Designing a minibinder against Paenibacillus lactoylglutathione lyase

The starting design is an 88-residue minibinder that rests two helices against strands and loops of its target, lactoylglutathione lyase from Paenibacillus. Every effect on binding described here, like every structure, is computed rather than measured.

Target sequence, possibly one domain of the protein: MEYKRVKYIENIQIPVRNLEQSVSWYEQHLGFRLKGYGNDSLAFLQLNETSHINLWQTDDDTTINFSRNGELMPAFVMVTEHMDRLHEDLRKGEATIVRYSDEGFAKGLTFLDPNGNVLLVLEYKG

Starting design: SEGDTPAEKEVKKKRALRLLQNRAWWFAREHPDKKEEINELALAVVDRFNQDVDFDEIEEFLNSDITVDQFLEFLRELKAELEAEEAQ

Computed backbone of the complex, before any changes:
Amino acid sequence: MEYKRVKYIENIQIPVRNLEQSVSWYEQHLGFRLKGYGNDSLAFLQLNETSHINLWQTDDDTTINFSRNGELMPAFVMVTEHMDRLHEDLRKGEATIVRYSDEGFAKGLTFLDPNGNVLLVLEYKG
Amino acid sequence: SEGDTPAEKEVKKKRALRLLQNRAWWFAREHPDKKEEINELALAVVDRFNQDVDFDEIEEFLNSDITVDQFLEFLRELKAELEAEEAQ
Repeated sequence: MEYKRVKYIENIQIPVRNLEQSVSWYEQHLGFRLKGYGNDSLAFLQLNETSHINLWQTDDDTTINFSRNGELMPAFVMVTEHMDRLHEDLRKGEATIVRYSDEGFAKGLTFLDPNGNVLLVLEYKG
Repeated sequence: SEGDTPAEKEVKKKRALRLLQNRAWWFAREHPDKKEEINELALAVVDRFNQDVDFDEIEEFLNSDITVDQFLEFLRELKAELEAEEAQ
């Protein structure tokens, strides 16, 4: 058996202010499925067999964002095959849209979850 | 690469395209003065990308420590190669 120091990324941890509200938001707007609660402050969500997130309720305004040259950056990137529809659905749901652009080779959508976590979704042309 | 089945080549093609488009996205963001050229070249390459290119070589390059100017030159050369194949 080959020695692999790390086999895979199990999930991404996301801090949230209101656990049940955030679970609903991620299900409704991004298509995650609630798998269950680990406790009153922890929810396990799954997008597909290899894409998992944990939502952790916190008592502060912590986010997953990092800063680069004074600009808040998403900690991870998602992909869609239905960007125009996703954008319209998020707009109708009154999500905060930071930027939406069509660059020809790809489309990009930067927006916030209800907790101020910066999210990036890309749609590749190829 | 040599010896890959058509299905293996298709997996490599999709992976190379995703990597190319992801690198183009971040290079264009970091270099607004070159964004229009990056977008134009990346689109031209994506639209013509096929199983006749060396996917392993492309992935090796795109995973290396390259500058935006090296990336642009890479796109120009790849576009020219793909256009030459199209003309035949």

On the binder's first helix, Trp25 lies against target Glu103, Phe105, Lys107, Gly108 and Leu122, and Trp26 against target Met73 and Leu120. Binder Gln21 hydrogen-bonds to the backbone of target Lys125 and Gly126. The second helix runs beside the target loop containing Glu103 and Phe105, so both helices meet that aromatic ring. Below, target residues are always marked as such; all others are the binder's.

Problem. The starting design is our running best. What does Trp25→Ile/Asp47→Tyr do to it?

Solution. The variant is far less likely to bind, by the model, and has no reliable placement on the target. Trp25 spreads a broad ring over strand and loop, whereas Asp47, on the second helix, only grazes target Lys125. The smaller isoleucine probably cannot cover the same surface, although the tyrosine may share the blame.

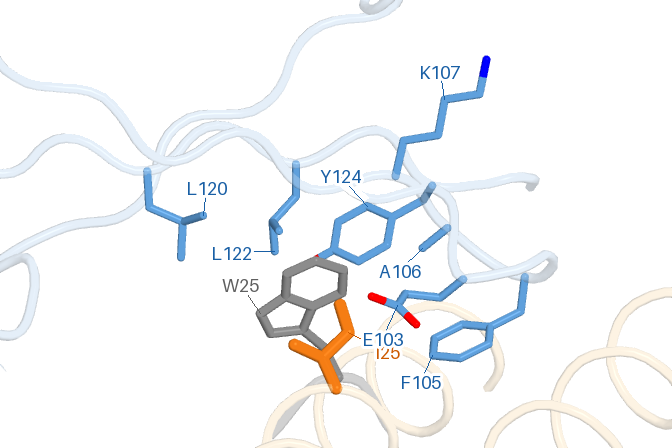
Trp25→Ile near target Phe105, Lys107 and Leu122, with the old side chain gray, the new one orange and target residues blue. The close-ups each come from a single predicted structure, whose polar contacts are dashed; the text follows the consensus of the predictions, so the two can differ.

Problem. How does Asn39→Tyr/Ala42→Ile fare on the second helix?

Solution. It is predicted to be very harmful, and no dependable complex emerges. In the running best, Asn39 hydrogen-bonds to target Glu103, and both positions touch target Phe105. Bulkier side chains may crowd that ring, but their separate effects are unknown.

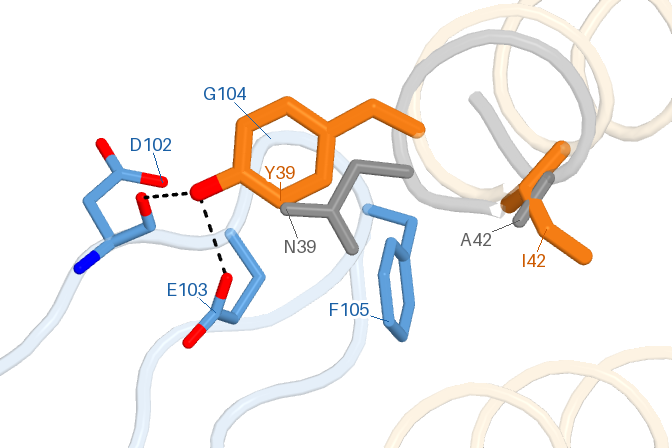
Asn39→Tyr/Ala42→Ile beside target Glu103, Gly104 and Phe105.

Problem. What would you expect from Asn22→Asp/Asn39→Asp/Leu43→Val?

Solution. This design is predicted to bind more weakly. Asp22, on the first helix, loses the asparagine's hydrogen bond to target Tyr124. Asp39 brings a negative charge close to target Glu103, replacing a hydrogen bond with likely repulsion, and the shorter Val43 no longer reaches target Lys125. Any of these could contribute.

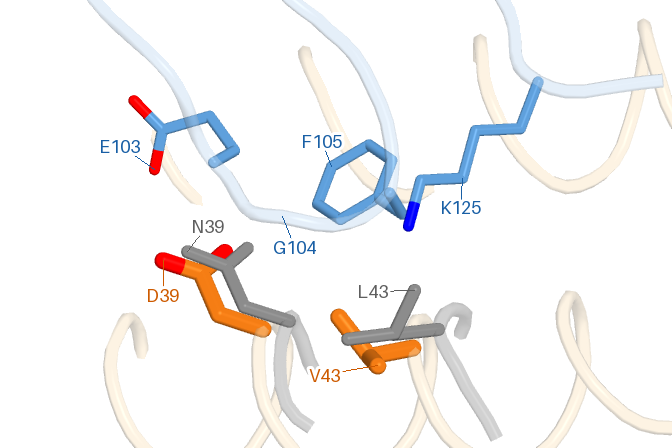
Leu43→Val and Asn39→Asp with target Glu103, Phe105 and Lys125.

Problem. What follows from Glu30→Phe/Lys35→Gly, with a mutation on each helix?

Solution. The predicted effect is strongly negative, leaving the binder's position uncertain. Glu30 forms a salt bridge with target Arg68, and Lys35 with target Glu103. Neither replacement can pair charges, and glycine may also loosen the second helix.

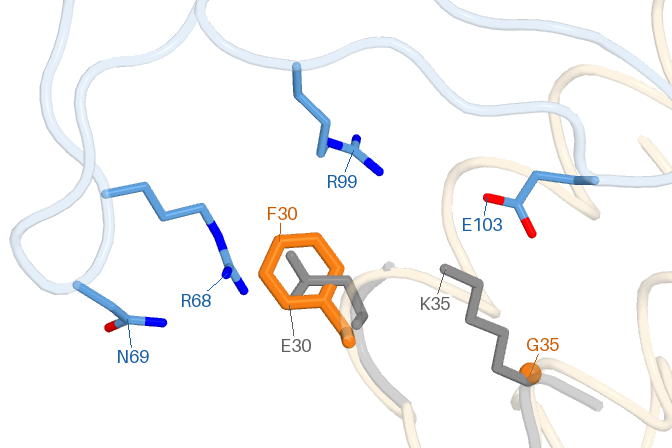
Glu30→Phe/Lys35→Gly laid onto the earlier design's pose, near target Arg68 and Glu103.

Problem. Does Arg18→Gln/Asp47→Gly help, hurt or change nothing?

Solution. It is expected to hurt. On the first helix, Gln18 still rests on target Tyr124, as the arginine does. Gly47 gives up a marginal contact with target Lys125, and Leu43 slips off target Phe105. These small shifts do not clearly explain the result; glycine's poor fit to a helix may matter.

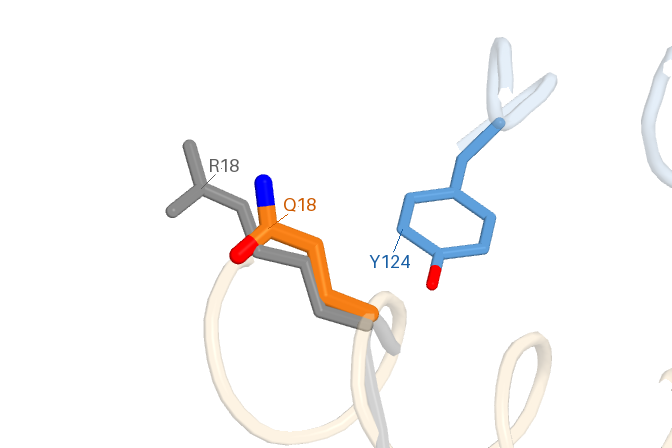
Arg18→Gln next to target Tyr124.

Problem. Suppose the trial is Ala24→Ser/Val46→Ser. What happens?

Solution. Weaker binding is predicted. Ser24, on the first helix, stays against target Phe105, but Ser46, on the second, loses the valine's contact with target Lys125. Both Leu17 and Gln21 also let go of target Gly126. Small polar groups may be poor partners for an aromatic ring and a lysine's hydrocarbon stem.

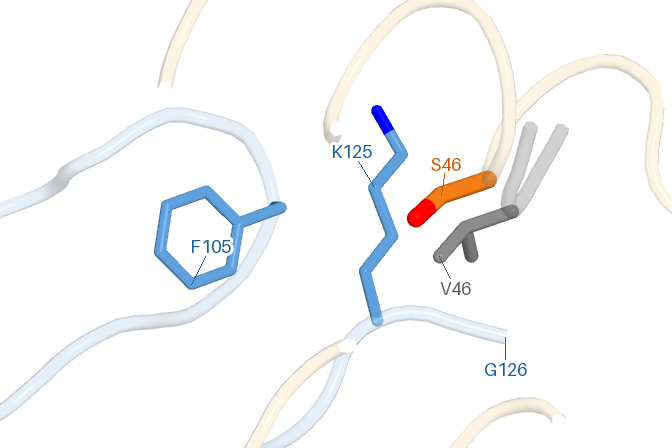
Val46→Ser with target Phe105, Lys125 and Gly126.

Problem. How does the first helix take Asn22→Leu/Ala24→Ile?

Solution. The pair is expected to hurt badly, and no trustworthy arrangement is found. Leucine cannot reproduce the hydrogen bond from Asn22 to target Tyr124. Ala24 already touches target Phe105, so a branched isoleucine may lack room.

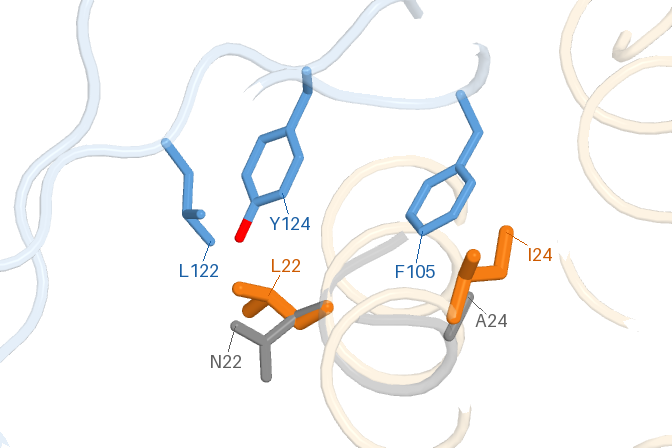
Asn22→Leu/Ala24→Ile laid onto the earlier design's pose, beside target Phe105, Leu122 and Tyr124.

Problem. What is your guess for Arg18→Glu/Ala24→Gly/Leu43→Phe?

Solution. By the model, binding becomes much less likely, with no clear docking position. The mutations reverse a charge beside target Tyr124, remove a methyl group from against target Phe105, and put a rigid ring where leucine meets target Gly104, Phe105 and Lys125. Each is a plausible cause, and none is isolated.

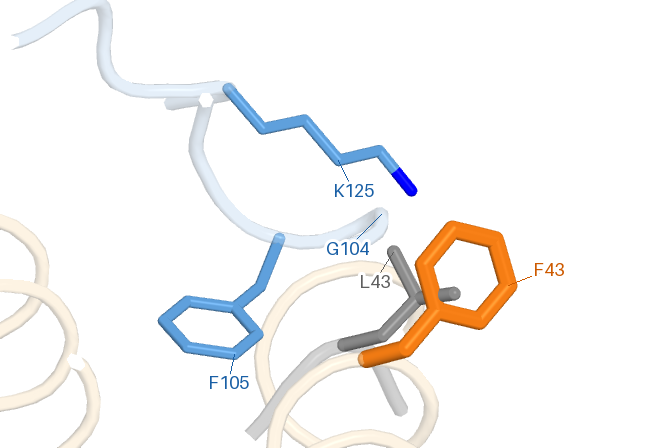
Leu43→Phe among target Gly104, Phe105 and Lys125.

Problem. Where does Ala28→Leu/Asn39→Arg take the design?

Solution. It is predicted to bind more tightly and becomes the running best, carrying both mutations forward. Ala28, on the first helix, makes no lasting contact, whereas leucine reaches target Glu103 and Phe105. Arg39 forms a salt bridge with target Glu103 as Lys35 loses its own, and Trp25 gains contact with target Ala106. The added nonpolar surface, the new charge pairing or both could be responsible.

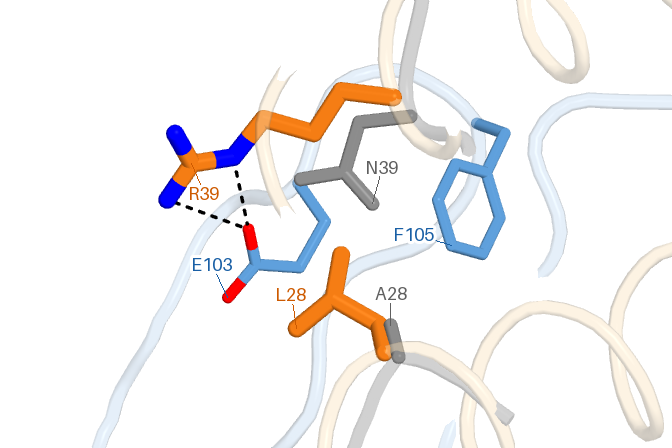
Ala28→Leu/Asn39→Arg beside target Glu103 and Phe105.

Problem. On this running best, what does Glu2→Asp/Arg39→Ser do?

Solution. It is predicted to be harmless but no advance, so it is not kept. Position 2 lies in a loop with no steady hold on the target. Ser39 trades the arginine's salt bridge for a hydrogen bond to the backbone of target Glu103, while Lys35 pairs with that glutamate again. This apparent compensation suggests that arginine is not essential here.

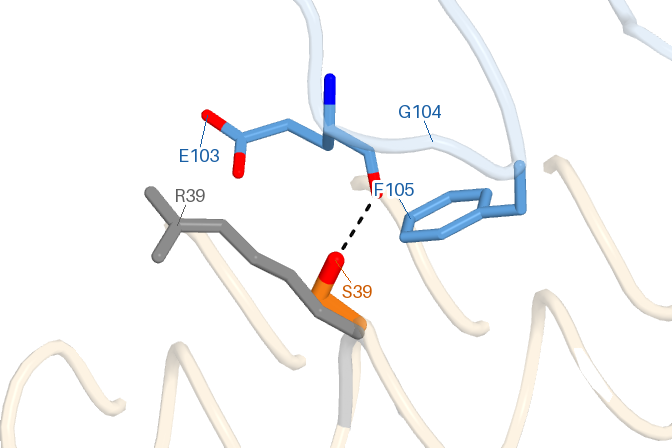
Arg39→Ser with target Glu103, Gly104 and Phe105.

Problem. How about Gln21→Tyr/Asp47→Gln?

Solution. The variant is predicted to bind far more weakly. Tyr21 keeps the hydrogen bond to the backbone of target Lys125 but loses the bond to target Gly126. Nearby, Leu17 loses its contact with target Gly126, Arg18 parts from target Tyr124, and Asn22 stops hydrogen-bonding to that ring, as though the larger residue displaces its neighbours. Neutral Gln47 also forfeits the salt bridge that Asp47 makes with target Lys125 in the running best, so either mutation may matter.

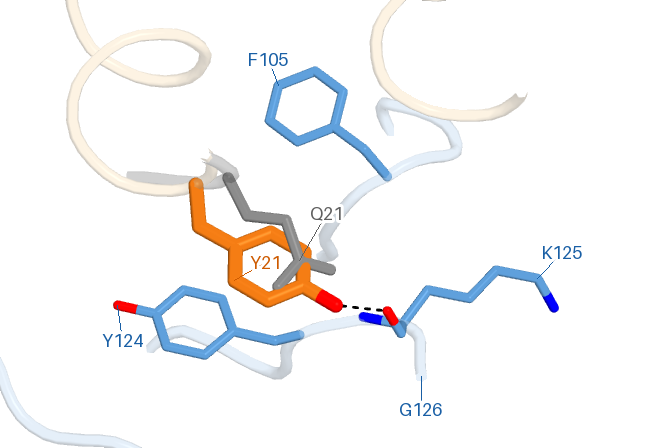
Gln21→Tyr amid target Phe105, Tyr124, Lys125 and Gly126.

Problem. What comes of Glu30→Asp/Leu43→Val?

Solution. The predicted effect is neutral, and the running best stands. Asp30 preserves the salt bridge with target Arg68. Val43 stays on target Gly104 and exchanges target Lys125 for target Phe105. Both side chains shorten while keeping their chemical character, which may be why they are tolerated.

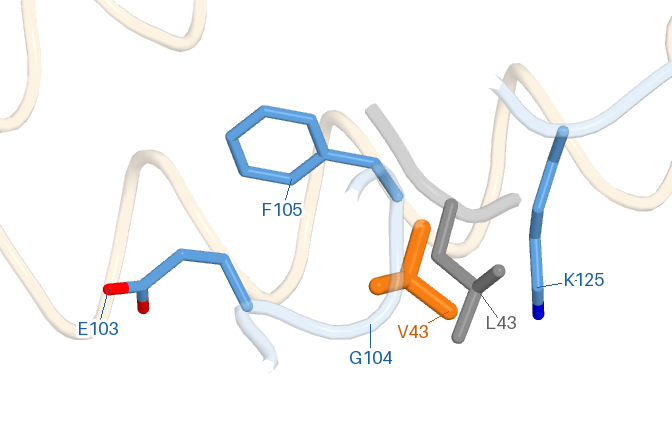
Leu43→Val near target Gly104, Phe105 and Lys125.

Problem. Which way does Arg29→Met/Ala42→Lys/Asp47→Ser go?

Solution. It is predicted to be severely harmful, yielding no credible complex. In the running best, Arg29 on the first helix sits near the like charge of target Arg99, which methionine might relieve. But a long, charged lysine replaces the alanine against target Phe105, and serine cannot keep the salt bridge with target Lys125. Those costs may swamp any relief.

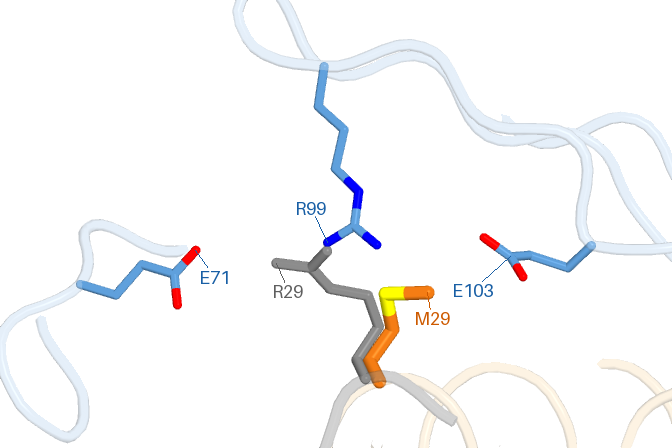
Arg29→Met with target Glu71, Arg99 and Glu103.

Problem. What do you make of Gln21→Phe/Leu43→His/Val46→Gln?

Solution. Much weaker binding is predicted, without a settled position on the target. Phenylalanine lacks the amide with which glutamine can hydrogen-bond to the target's backbone. The other mutations put polar groups in place of nonpolar ones against target Lys125. The chemistry around the end of the target chain is probably mismatched in both respects.

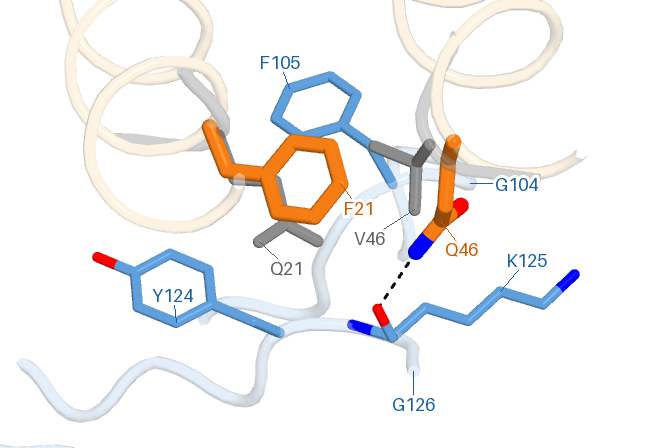
Gln21→Phe and Val46→Gln near target Phe105, Tyr124 and Lys125.

Problem. How does the second helix respond to Arg39→Ala/Ala42→Ile/Leu43→Phe?

Solution. The predicted effect is large and negative, and the complex cannot be modelled with confidence. Alanine removes the salt bridge from position 39 to target Glu103, while the other mutations add bulk beside target Gly104 and Phe105. Ile42 and Phe43 each appear in an earlier poor variant, which suggests crowding without proving it.

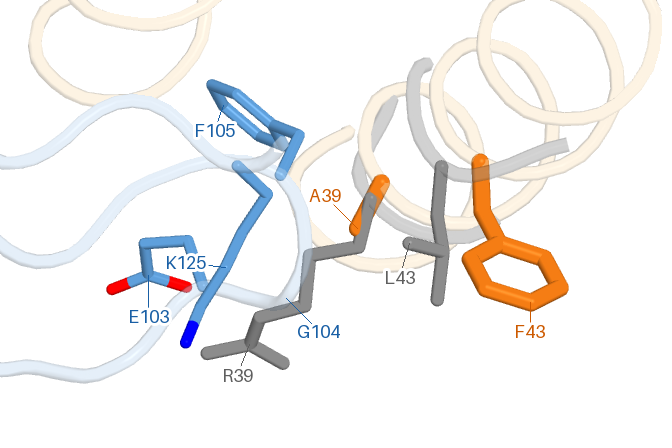
Arg39→Ala and Leu43→Phe with target Glu103, Gly104 and Lys125.

Problem. What is the effect of Arg29→Gln/Glu30→Asp?

Solution. The pair is expected to help, and both mutations enter the running best. Neutral Gln29 only brushes target Arg99, ending the close approach of positive charges, while Asp30 maintains the salt bridge with target Arg68. Since Asp30 also appears in a neutral trial, reduced repulsion is the likelier explanation, though Gln29 is never tested alone.

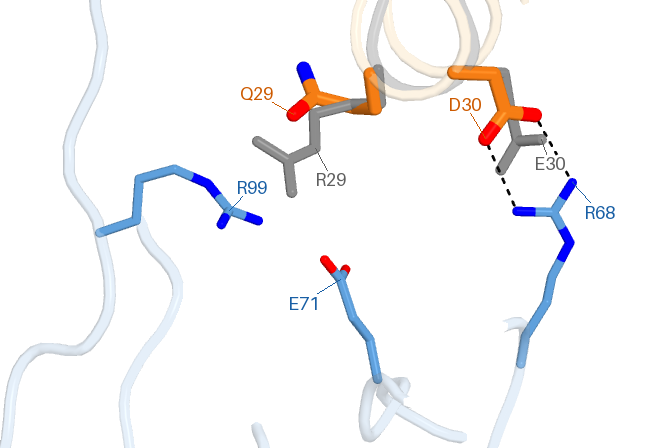
Arg29→Gln/Glu30→Asp beside target Arg68, Glu71 and Arg99.

Problem. What does Asn22→His/Asp33→Glu/Ile66→Tyr bring?

Solution. This variant is more likely to bind, by the model, and becomes the running best. His22 touches and hydrogen-bonds to target Tyr124, as the asparagine does, perhaps offering more surface with its ring. Positions 33 and 66 lie in loops and make no persistent target contact before or after. The contacts leave the gain unexplained.

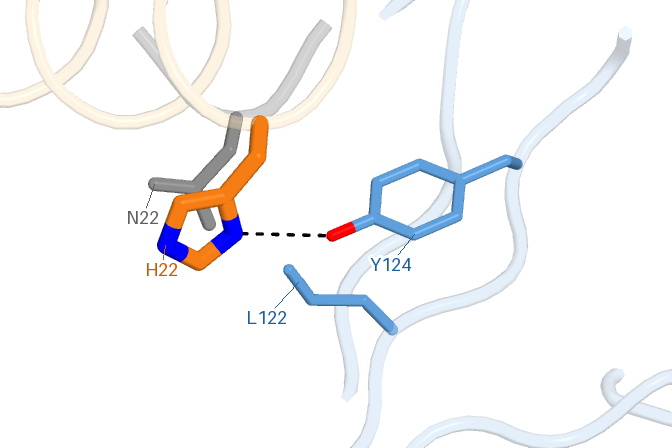
Asn22→His next to target Leu122 and Tyr124.

The best design overall carries Asn22→His/Ala28→Leu/Arg29→Gln/Glu30→Asp/Asp33→Glu/Asn39→Arg/Ile66→Tyr. It is predicted to bind far more tightly than the start, and its interface is modelled with confidence.

Final design: SEGDTPAEKEVKKKRALRLLQHRAWWFLQDHPEKKEEIRELALAVVDRFNQDVDFDEIEEFLNSDYTVDQFLEFLRELKAELEAEEAQ

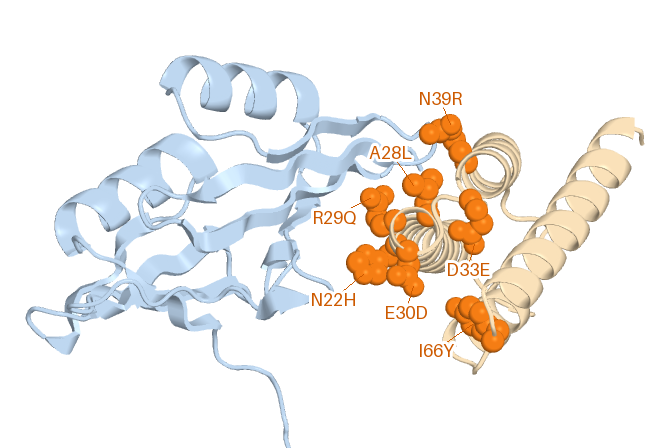
The whole final complex, with the target pale blue, the binder pale orange and side chains that differ from the start as orange spheres.

What, then, does this target want? The predictions favor a nonpolar centre, with broad tryptophans at binder positions 25 and 26, leucine at 28, and small alanines at 24 and 42 against target Phe105. Moderate aliphatic side chains suit positions 43 and 46. Toward the end of the target chain, they favor hydrogen bonding, from Gln21 to the target backbone and from histidine or asparagine at 22 to target Tyr124.

Around this centre, the predictions favor complementary charges: an acid at 30 for target Arg68, Asp47 for target Lys125, and Arg39 or Lys35 for target Glu103, with neutral glutamine at 29. They disfavor like charges facing target Glu103 or Arg99, aromatic rings at 21 and 43, added bulk at 24 and 42, and glycine in the interface helices. Because every trial combines mutations, these preferences remain inferences about the individual positions.